# Nanobody variants against a bacterial PTS EIIA domain

The target is a bacterial protein containing a PTS EIIA type-2 domain, a fold known from phosphotransferase systems.

Target sequence, possibly a single domain of the protein: MKIADILTKEHIITELNSYDKKGVLDELSSFLKDKGEISNKENLLAALIEREKLGSTGIGENVAIPHAKISEIDKIITVFARSQNGVEFESLDQKPVNFIYLILAPENSVGQHLKALARISRLFNNPSLRESVLRAHETDQIYSILVDEDSKFI

Starting nanobody: EVQVVESGGGLVQPGGSLRLSCAASGFSAYSIIFYYGWYRQAPGNQHERVAIISLGGATNYPDSVKGRFTISRDNAKNTGYLQMNSLKSEDTAVYYCATQIVDSDFGPTEYWGQGTQVTVSS

The site on the target combines a helical face bearing His113, Leu114, Leu117, Ala118 and Ser121, a strand bearing His67, Ala68 and Lys69, and loops around Ile59 and Leu92. Another helix supplies Arg51 and Leu54.

Numbering runs sequentially along each chain and follows no antibody scheme. All structures and changes in binding described here come from computation, and none has been measured. Each candidate is built on, and compared with, the best design so far, called the reference.

## Gly56Thr

Gly56Thr, in CDR2, leaves predicted affinity about where it was. The glycine backbone hydrogen-bonds to target Ser121, whereas threonine lies against target Ile59 and bonds to its backbone. Binder Tyr30 also loses touch with target Val110. This looks like an even exchange, and the starting design remains the reference.

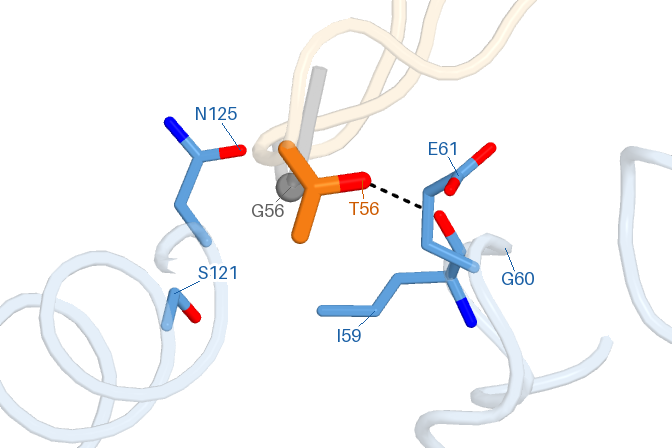
Gly56Thr, with the old residue in gray, the new side chain in orange, and target Ile59, Gly60, Glu61, Ser121 and Asn125 in blue. Only one of the repeated predictions is pictured each time, with dashes for its possible hydrogen bonds; the text goes by what most predictions agree on, which may be fewer bonds.

## Ile32Thr + Val102Asp

With Ile32Thr + Val102Asp, predicted affinity falls sharply. In CDR1, Ile32 rests on target Leu114 and Leu117; threonine keeps the latter contact and hydrogen-bonds to the backbone of the former. In CDR3, Val102 only grazes the target, while aspartate makes a salt bridge to its Arg51, bonds to His67 and meets Leu114. The bond from binder Gly56 to target Ser121 disappears.

The new polar contacts may not repay the cost of stripping water from polar groups beside leucines, though either mutation could be responsible. Neither is kept.

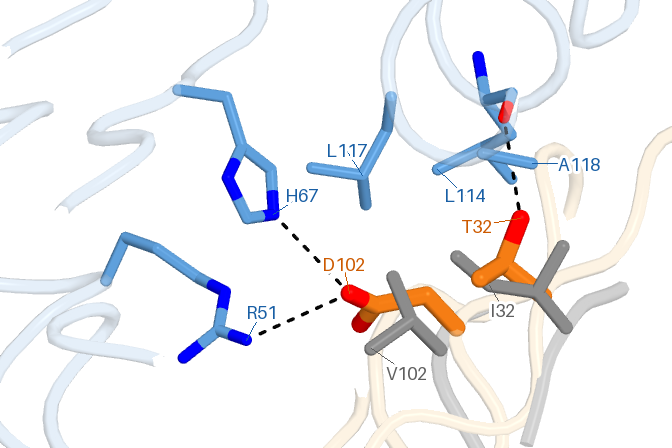
Ile32Thr + Val102Asp with target Arg51, His67, Leu114, Leu117 and Ala118.

## Tyr30Met + Asn60His

The candidate carrying Tyr30Met + Asn60His is predicted to bind better. In CDR1, methionine keeps the tyrosine's contact with target Val110 but gives up Gly111. In CDR2, Asn60 scarcely reaches target Leu92 and Asp93, whereas histidine settles against Asp93. Nearby, binder Ala58 gains contact with target Glu61 and a backbone hydrogen bond to Asn125, while binder Gly56 loses its bond to target Ser121.

The larger, polar imidazole plausibly suits an acidic neighbor, but the effects of the two mutations cannot be separated. Both enter the reference.

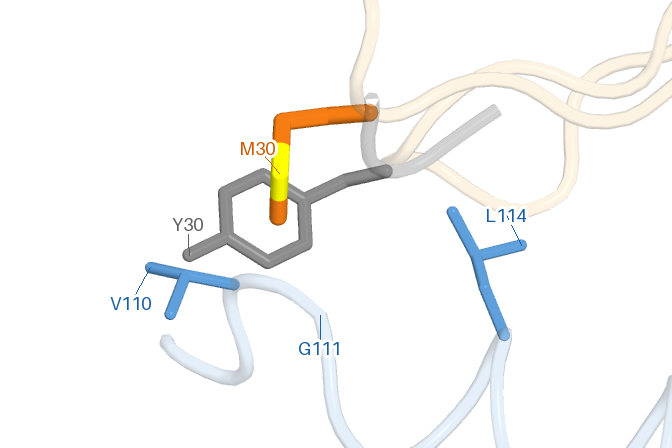
Tyr30Met beside target Val110, Gly111 and Leu114.

## Ser54Ala + Leu55Ile

The modelled interface improves with Ser54Ala + Leu55Ile, both in CDR2. Alanine touches target Ile59, as serine did. Isoleucine retains the leucine's contacts with target Ala118 and Ser121 but not Leu117, and binder Ala58 picks up target Gly60. A beta-branched side chain may seat the loop more comfortably against the helix, although such modest contact changes hardly explain the gain. The pair is carried forward.

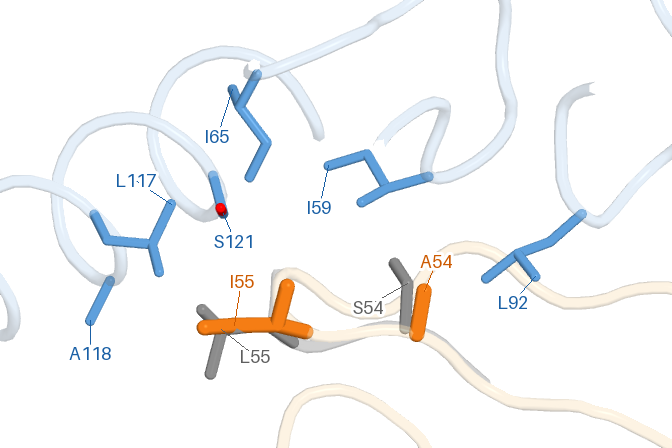
Ser54Ala + Leu55Ile among target Ile59, Ile65, Leu92, Leu117, Ala118 and Ser121.

## Ile55Val + Val102Pro

Ile55Val + Val102Pro is predicted to destabilize the complex severely. The shorter valine still reaches target Ala118 but loses Ser121. Proline rests on target Leu114, which Val102 only brushed, yet other CDR3 contacts give way: binder Ser104 loses its backbone bond to target His113, binder Asp105 its salt bridge to target Lys69, and binder Phe106 its contact with target His67.

Proline restricts the backbone and may distort the loop, although the valine could share the blame. The reference stands.

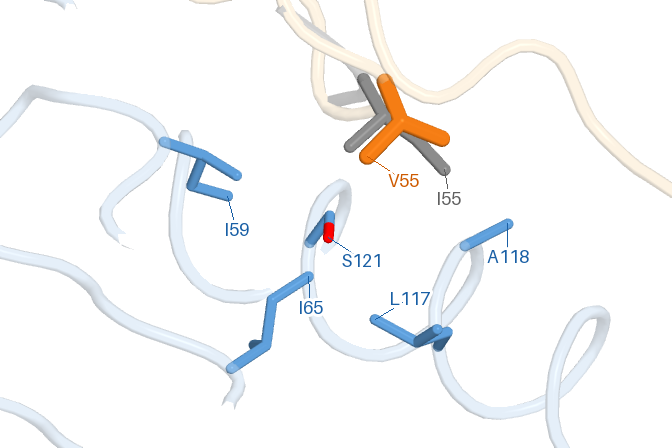
Ile55Val with target Ile59, Ile65, Leu117, Ala118 and Ser121.

## Ile55Tyr

Ile55Tyr makes the modelled interaction weaker. Tyrosine meets the same target residues as isoleucine, Ala118 and Ser121, so its bulk brings no new partner. Meanwhile binder Met30 comes off target Val110, and binder Phe34 off target Thr57 and Ile65. The ring probably needs more room than the helix offers and shifts CDR1. Isoleucine stays.

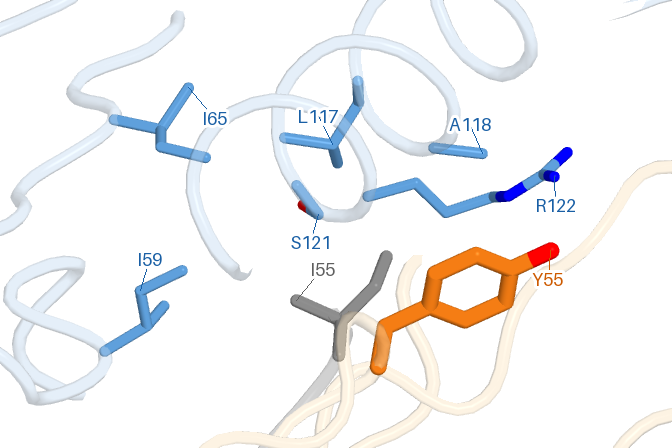
Ile55Tyr near target Ile59, Ile65, Leu117, Ala118, Ser121 and Arg122.

## Phe34Thr + Ile52Val

Predicted affinity falls with Phe34Thr + Ile52Val. The CDR1 phenylalanine spans target Thr57, Ile59, Ile65, His67 and Leu117, while threonine finds no lasting partner. In CDR2, shortening Ile52 leaves only a glancing contact with target Leu92. Both mutations remove nonpolar surface, which presumably outweighs a new backbone hydrogen bond from binder Phe106 to target Arg51. The candidate is dropped.

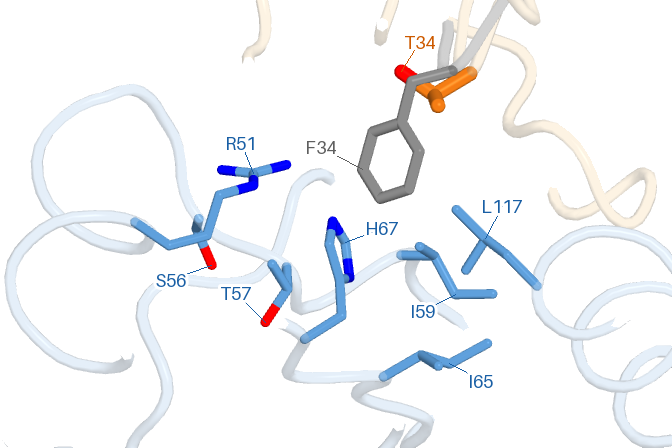
Phe34Thr amid target residues including Thr57, Ile59, Ile65, His67 and Leu117.

## Phe34Tyr + Ile55Leu

The Phe34Tyr + Ile55Leu candidate is predicted to bind worse. Tyrosine stays against target Ile59, His67 and Leu117 and hydrogen-bonds to the Thr57 backbone, but loses Ile65. Leucine regains target Leu117, while binder Ala58 leaves target Gly60. The hydroxyl may be awkward in a largely nonpolar patch, or restoring leucine may undo part of the earlier gain. Neither mutation is retained.

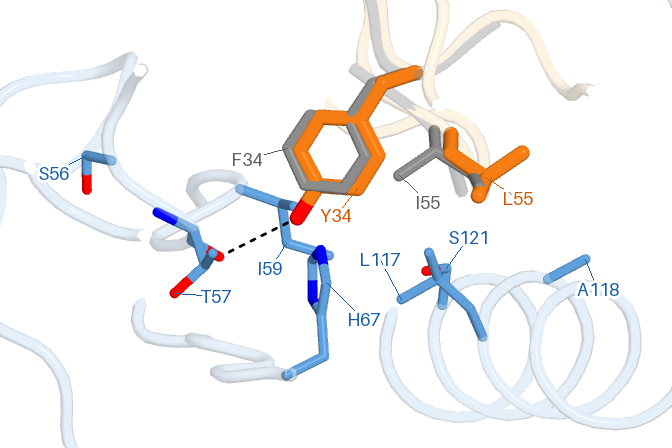
Phe34Tyr + Ile55Leu with target Ser56, Thr57, Ile59, His67, Leu117, Ala118 and Ser121.

## Ser104Thr + Phe106Met

With Ser104Thr + Phe106Met in CDR3, the modelled interface deteriorates. Threonine preserves the backbone hydrogen bonds to target Lys69 and His113 and adds contact with Val110. Methionine, like phenylalanine, lies against target His67, Ala68 and His113, but exchanges Ile103 and Leu114 for Lys69. Between the mutated residues, Asp105 loses its salt bridge to target Lys69, a possible source of the penalty. The reference is unchanged.

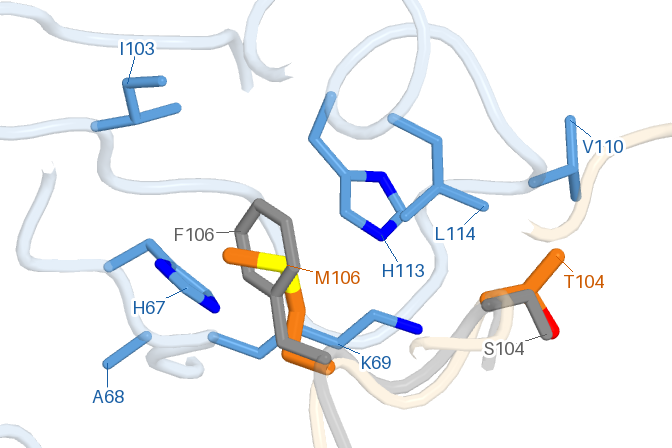
Ser104Thr + Phe106Met with target His67, Ala68, Lys69, Ile103, Val110, His113 and Leu114.

## Gly107Arg

Gly107Arg is predicted to stabilize the complex. This CDR3 glycine has no persistent partner, and even arginine only skims target Leu54. Its binder neighbor Phe106, however, gains a backbone hydrogen bond to target Arg51, while binder Phe34 loses target Ile65. The benefit may therefore be indirect, since replacing a flexible glycine could favor a loop shape that fits the site. This candidate becomes the reference.

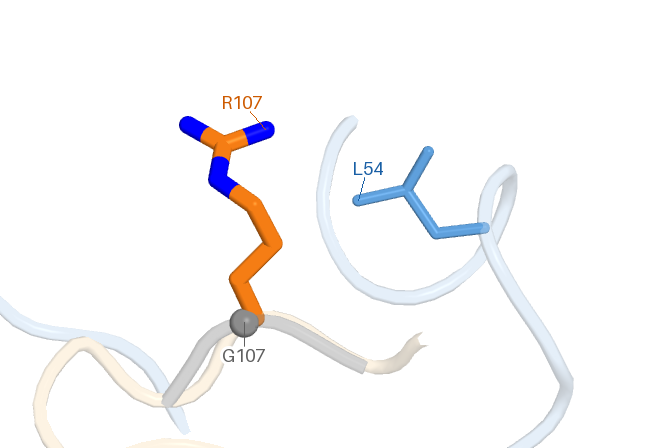
Gly107Arg beside target Leu54.

## Pro108Ile

The modelled interaction gets much weaker with Pro108Ile. Either residue lies against target Arg51 and Leu54, but binder Phe106 now loses its backbone bond to Arg51 and its contact with target Ile103. Binder Ile32 also moves from target Ala118 to Leu114 and Leu117. The proline ring likely holds CDR3 in a shape that hydrophobicity alone cannot maintain, and proline is kept.

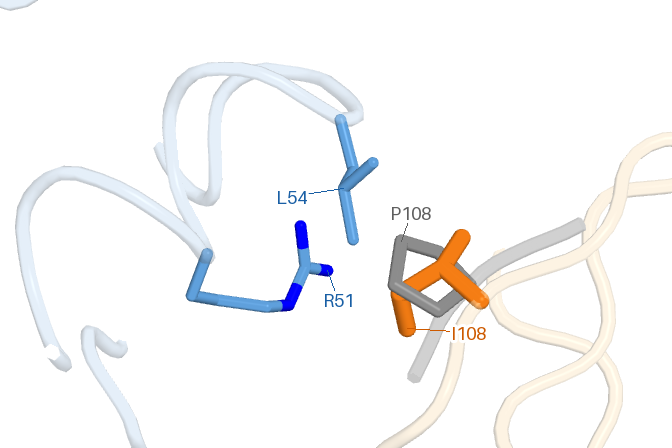
Pro108Ile with target Arg51 and Leu54.

## Ala54Ser + Ala58Phe

Ala54Ser + Ala58Phe makes no appreciable difference to predicted affinity. Serine keeps the contact with target Ile59 and adds a hydrogen bond to its backbone. Where Ala58 touches only target Glu61, phenylalanine also covers Ile59, Gly60, Val63, Phe124 and Asn125. The contacts do not explain why this broader CDR2 footprint earns nothing. Both alanines remain.

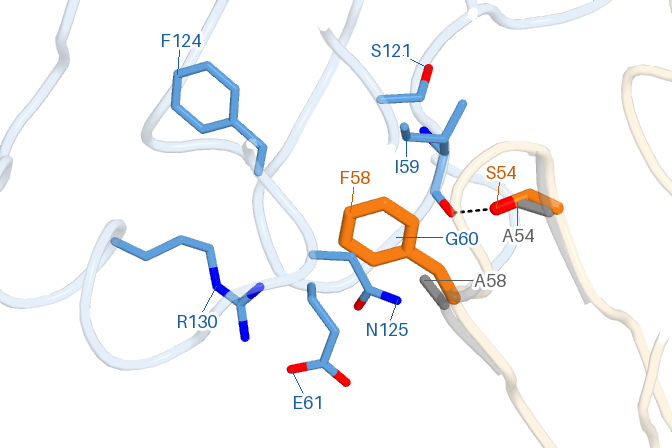
Ala54Ser + Ala58Phe with target Ile59, Gly60, Glu61, Ser121, Phe124, Asn125 and Arg130.

## Phe106Met

With Phe106Met alone, the candidate is predicted to bind about as well as the reference. Methionine again trades target Ile103 and Leu114 for Lys69, keeping His67, Ala68, His113 and the backbone bond to Arg51. A flexible hydrophobic chain can apparently stand in for the ring.

This time the salt bridge from binder Asp105 survives. That casts suspicion on Ser104Thr in the earlier pair, although the reference has since acquired Arg107. Phenylalanine stays.

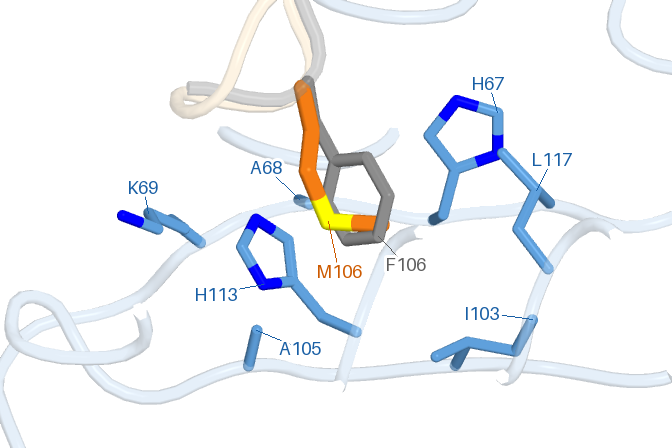
Phe106Met among target His67, Ala68, Lys69, Ile103, Ala105, His113 and Leu117.

## Gly56Ser + His60Gly

Gly56Ser + His60Gly is predicted to destabilize the complex. Serine keeps the backbone bond that Gly56 now makes to target Asn125 and touches Ser121, which binder Ile55 relinquishes. Glycine at position 60 gives up the histidine's contact with target Asp93. That loss fits a useful role for histidine, but crowding by the serine is also possible. The pair is set aside.

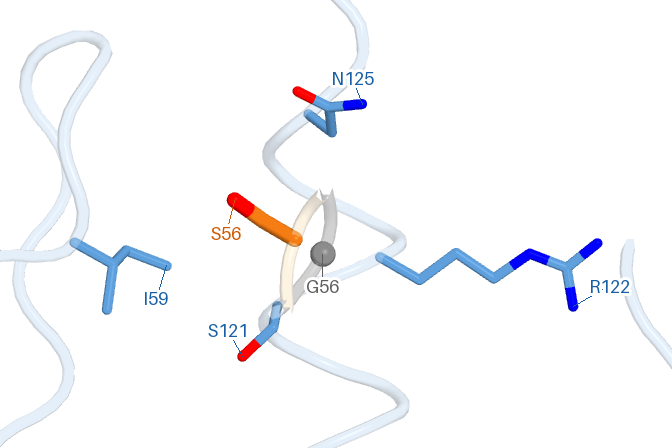
Gly56Ser near target Ile59, Ser121, Arg122 and Asn125.

## Asp103Asn

The modelled interaction is essentially unchanged by Asp103Asn. Acid and amide alike make only marginal contact with target Leu114, suggesting that the charge at this CDR3 position matters little. The reference keeps aspartate.

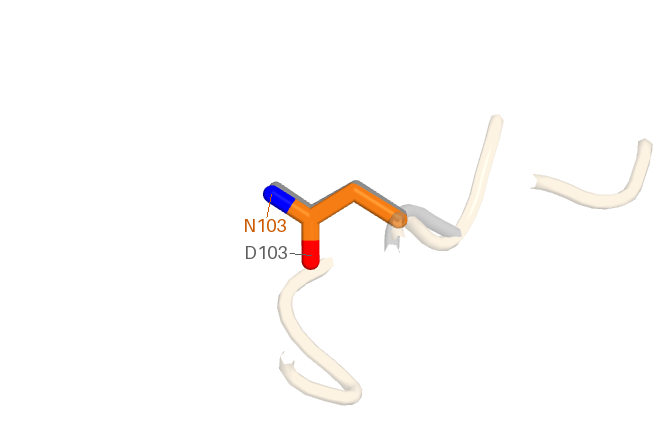
Asp103Asn, with no target residue close enough to be drawn.

## Phe34Pro

Predicted affinity falls steeply with Phe34Pro. Proline maintains none of the ring's contacts with target Thr57, Ile59, His67 and Leu117. CDR2 loosens too, as binder Ala54 leaves target Ile59 and binder Ile55 leaves target Ser121. Proline probably leaves a cavity and, lacking an amide hydrogen, may also disturb the local backbone. Phe34 is retained.

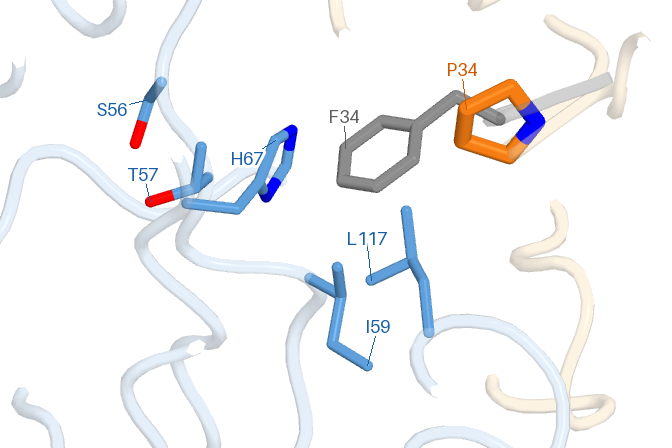
Phe34Pro with target Ser56, Thr57, Ile59, His67 and Leu117.

## Ile52Leu

Ile52Leu leaves the modelled interface about as good as before. Both isomers rest on target Leu92, so this CDR2 contact seems indifferent to branching when size and hydrophobicity are preserved. The reference does not change.

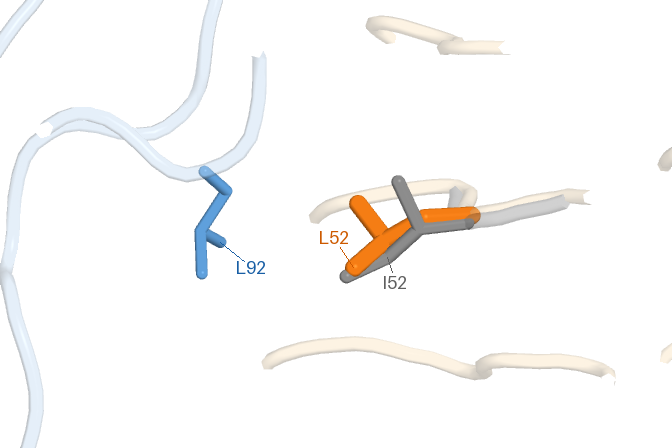
Ile52Leu beside target Leu92.

## Ile32Leu + Phe106Arg

The candidate with Ile32Leu + Phe106Arg is predicted to bind worse. Leucine extends the CDR1 contact from target Ala118 to include Leu114 and Leu117. Arginine, however, holds on to nothing, abandoning the phenylalanine's site around target His67, Ala68 and His113 and its backbone bond to Arg51. Binder Ser104 also loses its bond to target His113.

The cost of burying a charge there is the likeliest explanation, though leucine is not tested alone. Neither mutation is adopted.

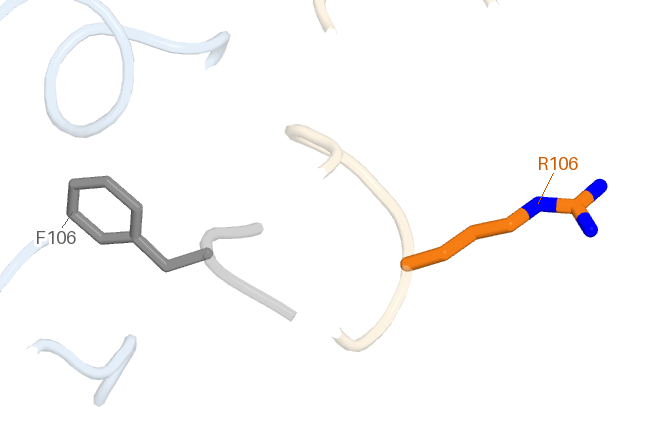
Phe106Arg, with the old binder laid onto the new pose and no target residue close enough to be drawn.

## Tyr30Met + Ser54Ala + Leu55Ile + Asn60His + Gly107Arg

The best design of the series is the Gly107Arg candidate, which also carries Tyr30Met + Asn60His and Ser54Ala + Leu55Ile. It is predicted to bind far better than the starting nanobody, and its interface is modelled with confidence.

Final sequence: EVQVVESGGGLVQPGGSLRLSCAASGFSAMSIIFYYGWYRQAPGNQHERVAIIAIGGATHYPDSVKGRFTISRDNAKNTGYLQMNSLKSEDTAVYYCATQIVDSDFRPTEYWGQGTQVTVSS

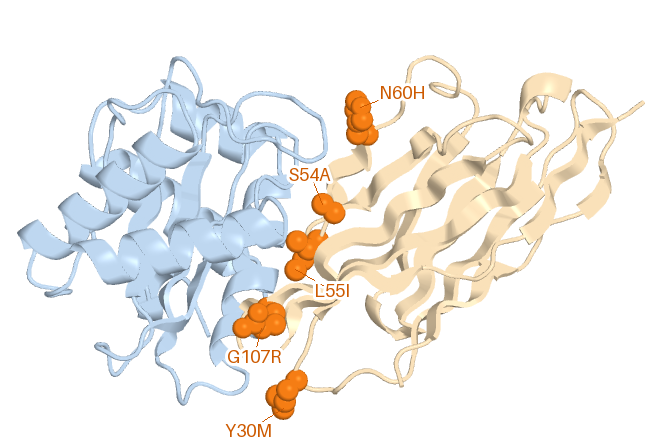
The whole final complex, with the target in pale blue, the binder in pale orange and the side chains that differ from the start as orange spheres.

The predictions favor a binder with two hydrophobic anchors. Position 34 does best as phenylalanine, bridging target Thr57, Ile59, His67 and Leu117. Position 106 takes phenylalanine or methionine against target His67, Ala68 and His113. Around the latter, the favored CDR3 has Ser104 bonding through its backbone to target Lys69 and His113, Asp105 pairing with that lysine, and Arg107 and Pro108 apparently shaping the loop beside target Arg51 and Leu54.

In CDR2, the predictions favor isoleucine at 55 against the target helix and accept isoleucine or leucine at 52 against target Leu92. Binder His60 beside target Asp93, binder Ala54 on target Ile59 and, in CDR1, Met30 on target Val110 are supported only as members of pairs.

They argue against proline at 34, tyrosine at 55 and exchanging Pro108 for isoleucine. Less directly, paired mutations warn against threonine or tyrosine at 34, threonine at 32 or 104, aspartate or proline at 102, and arginine at 106. Added hydrogen bonds or a wider footprint do not by themselves raise predicted affinity here; the favored designs keep both anchors seated and the CDR3 backbone contacts intact.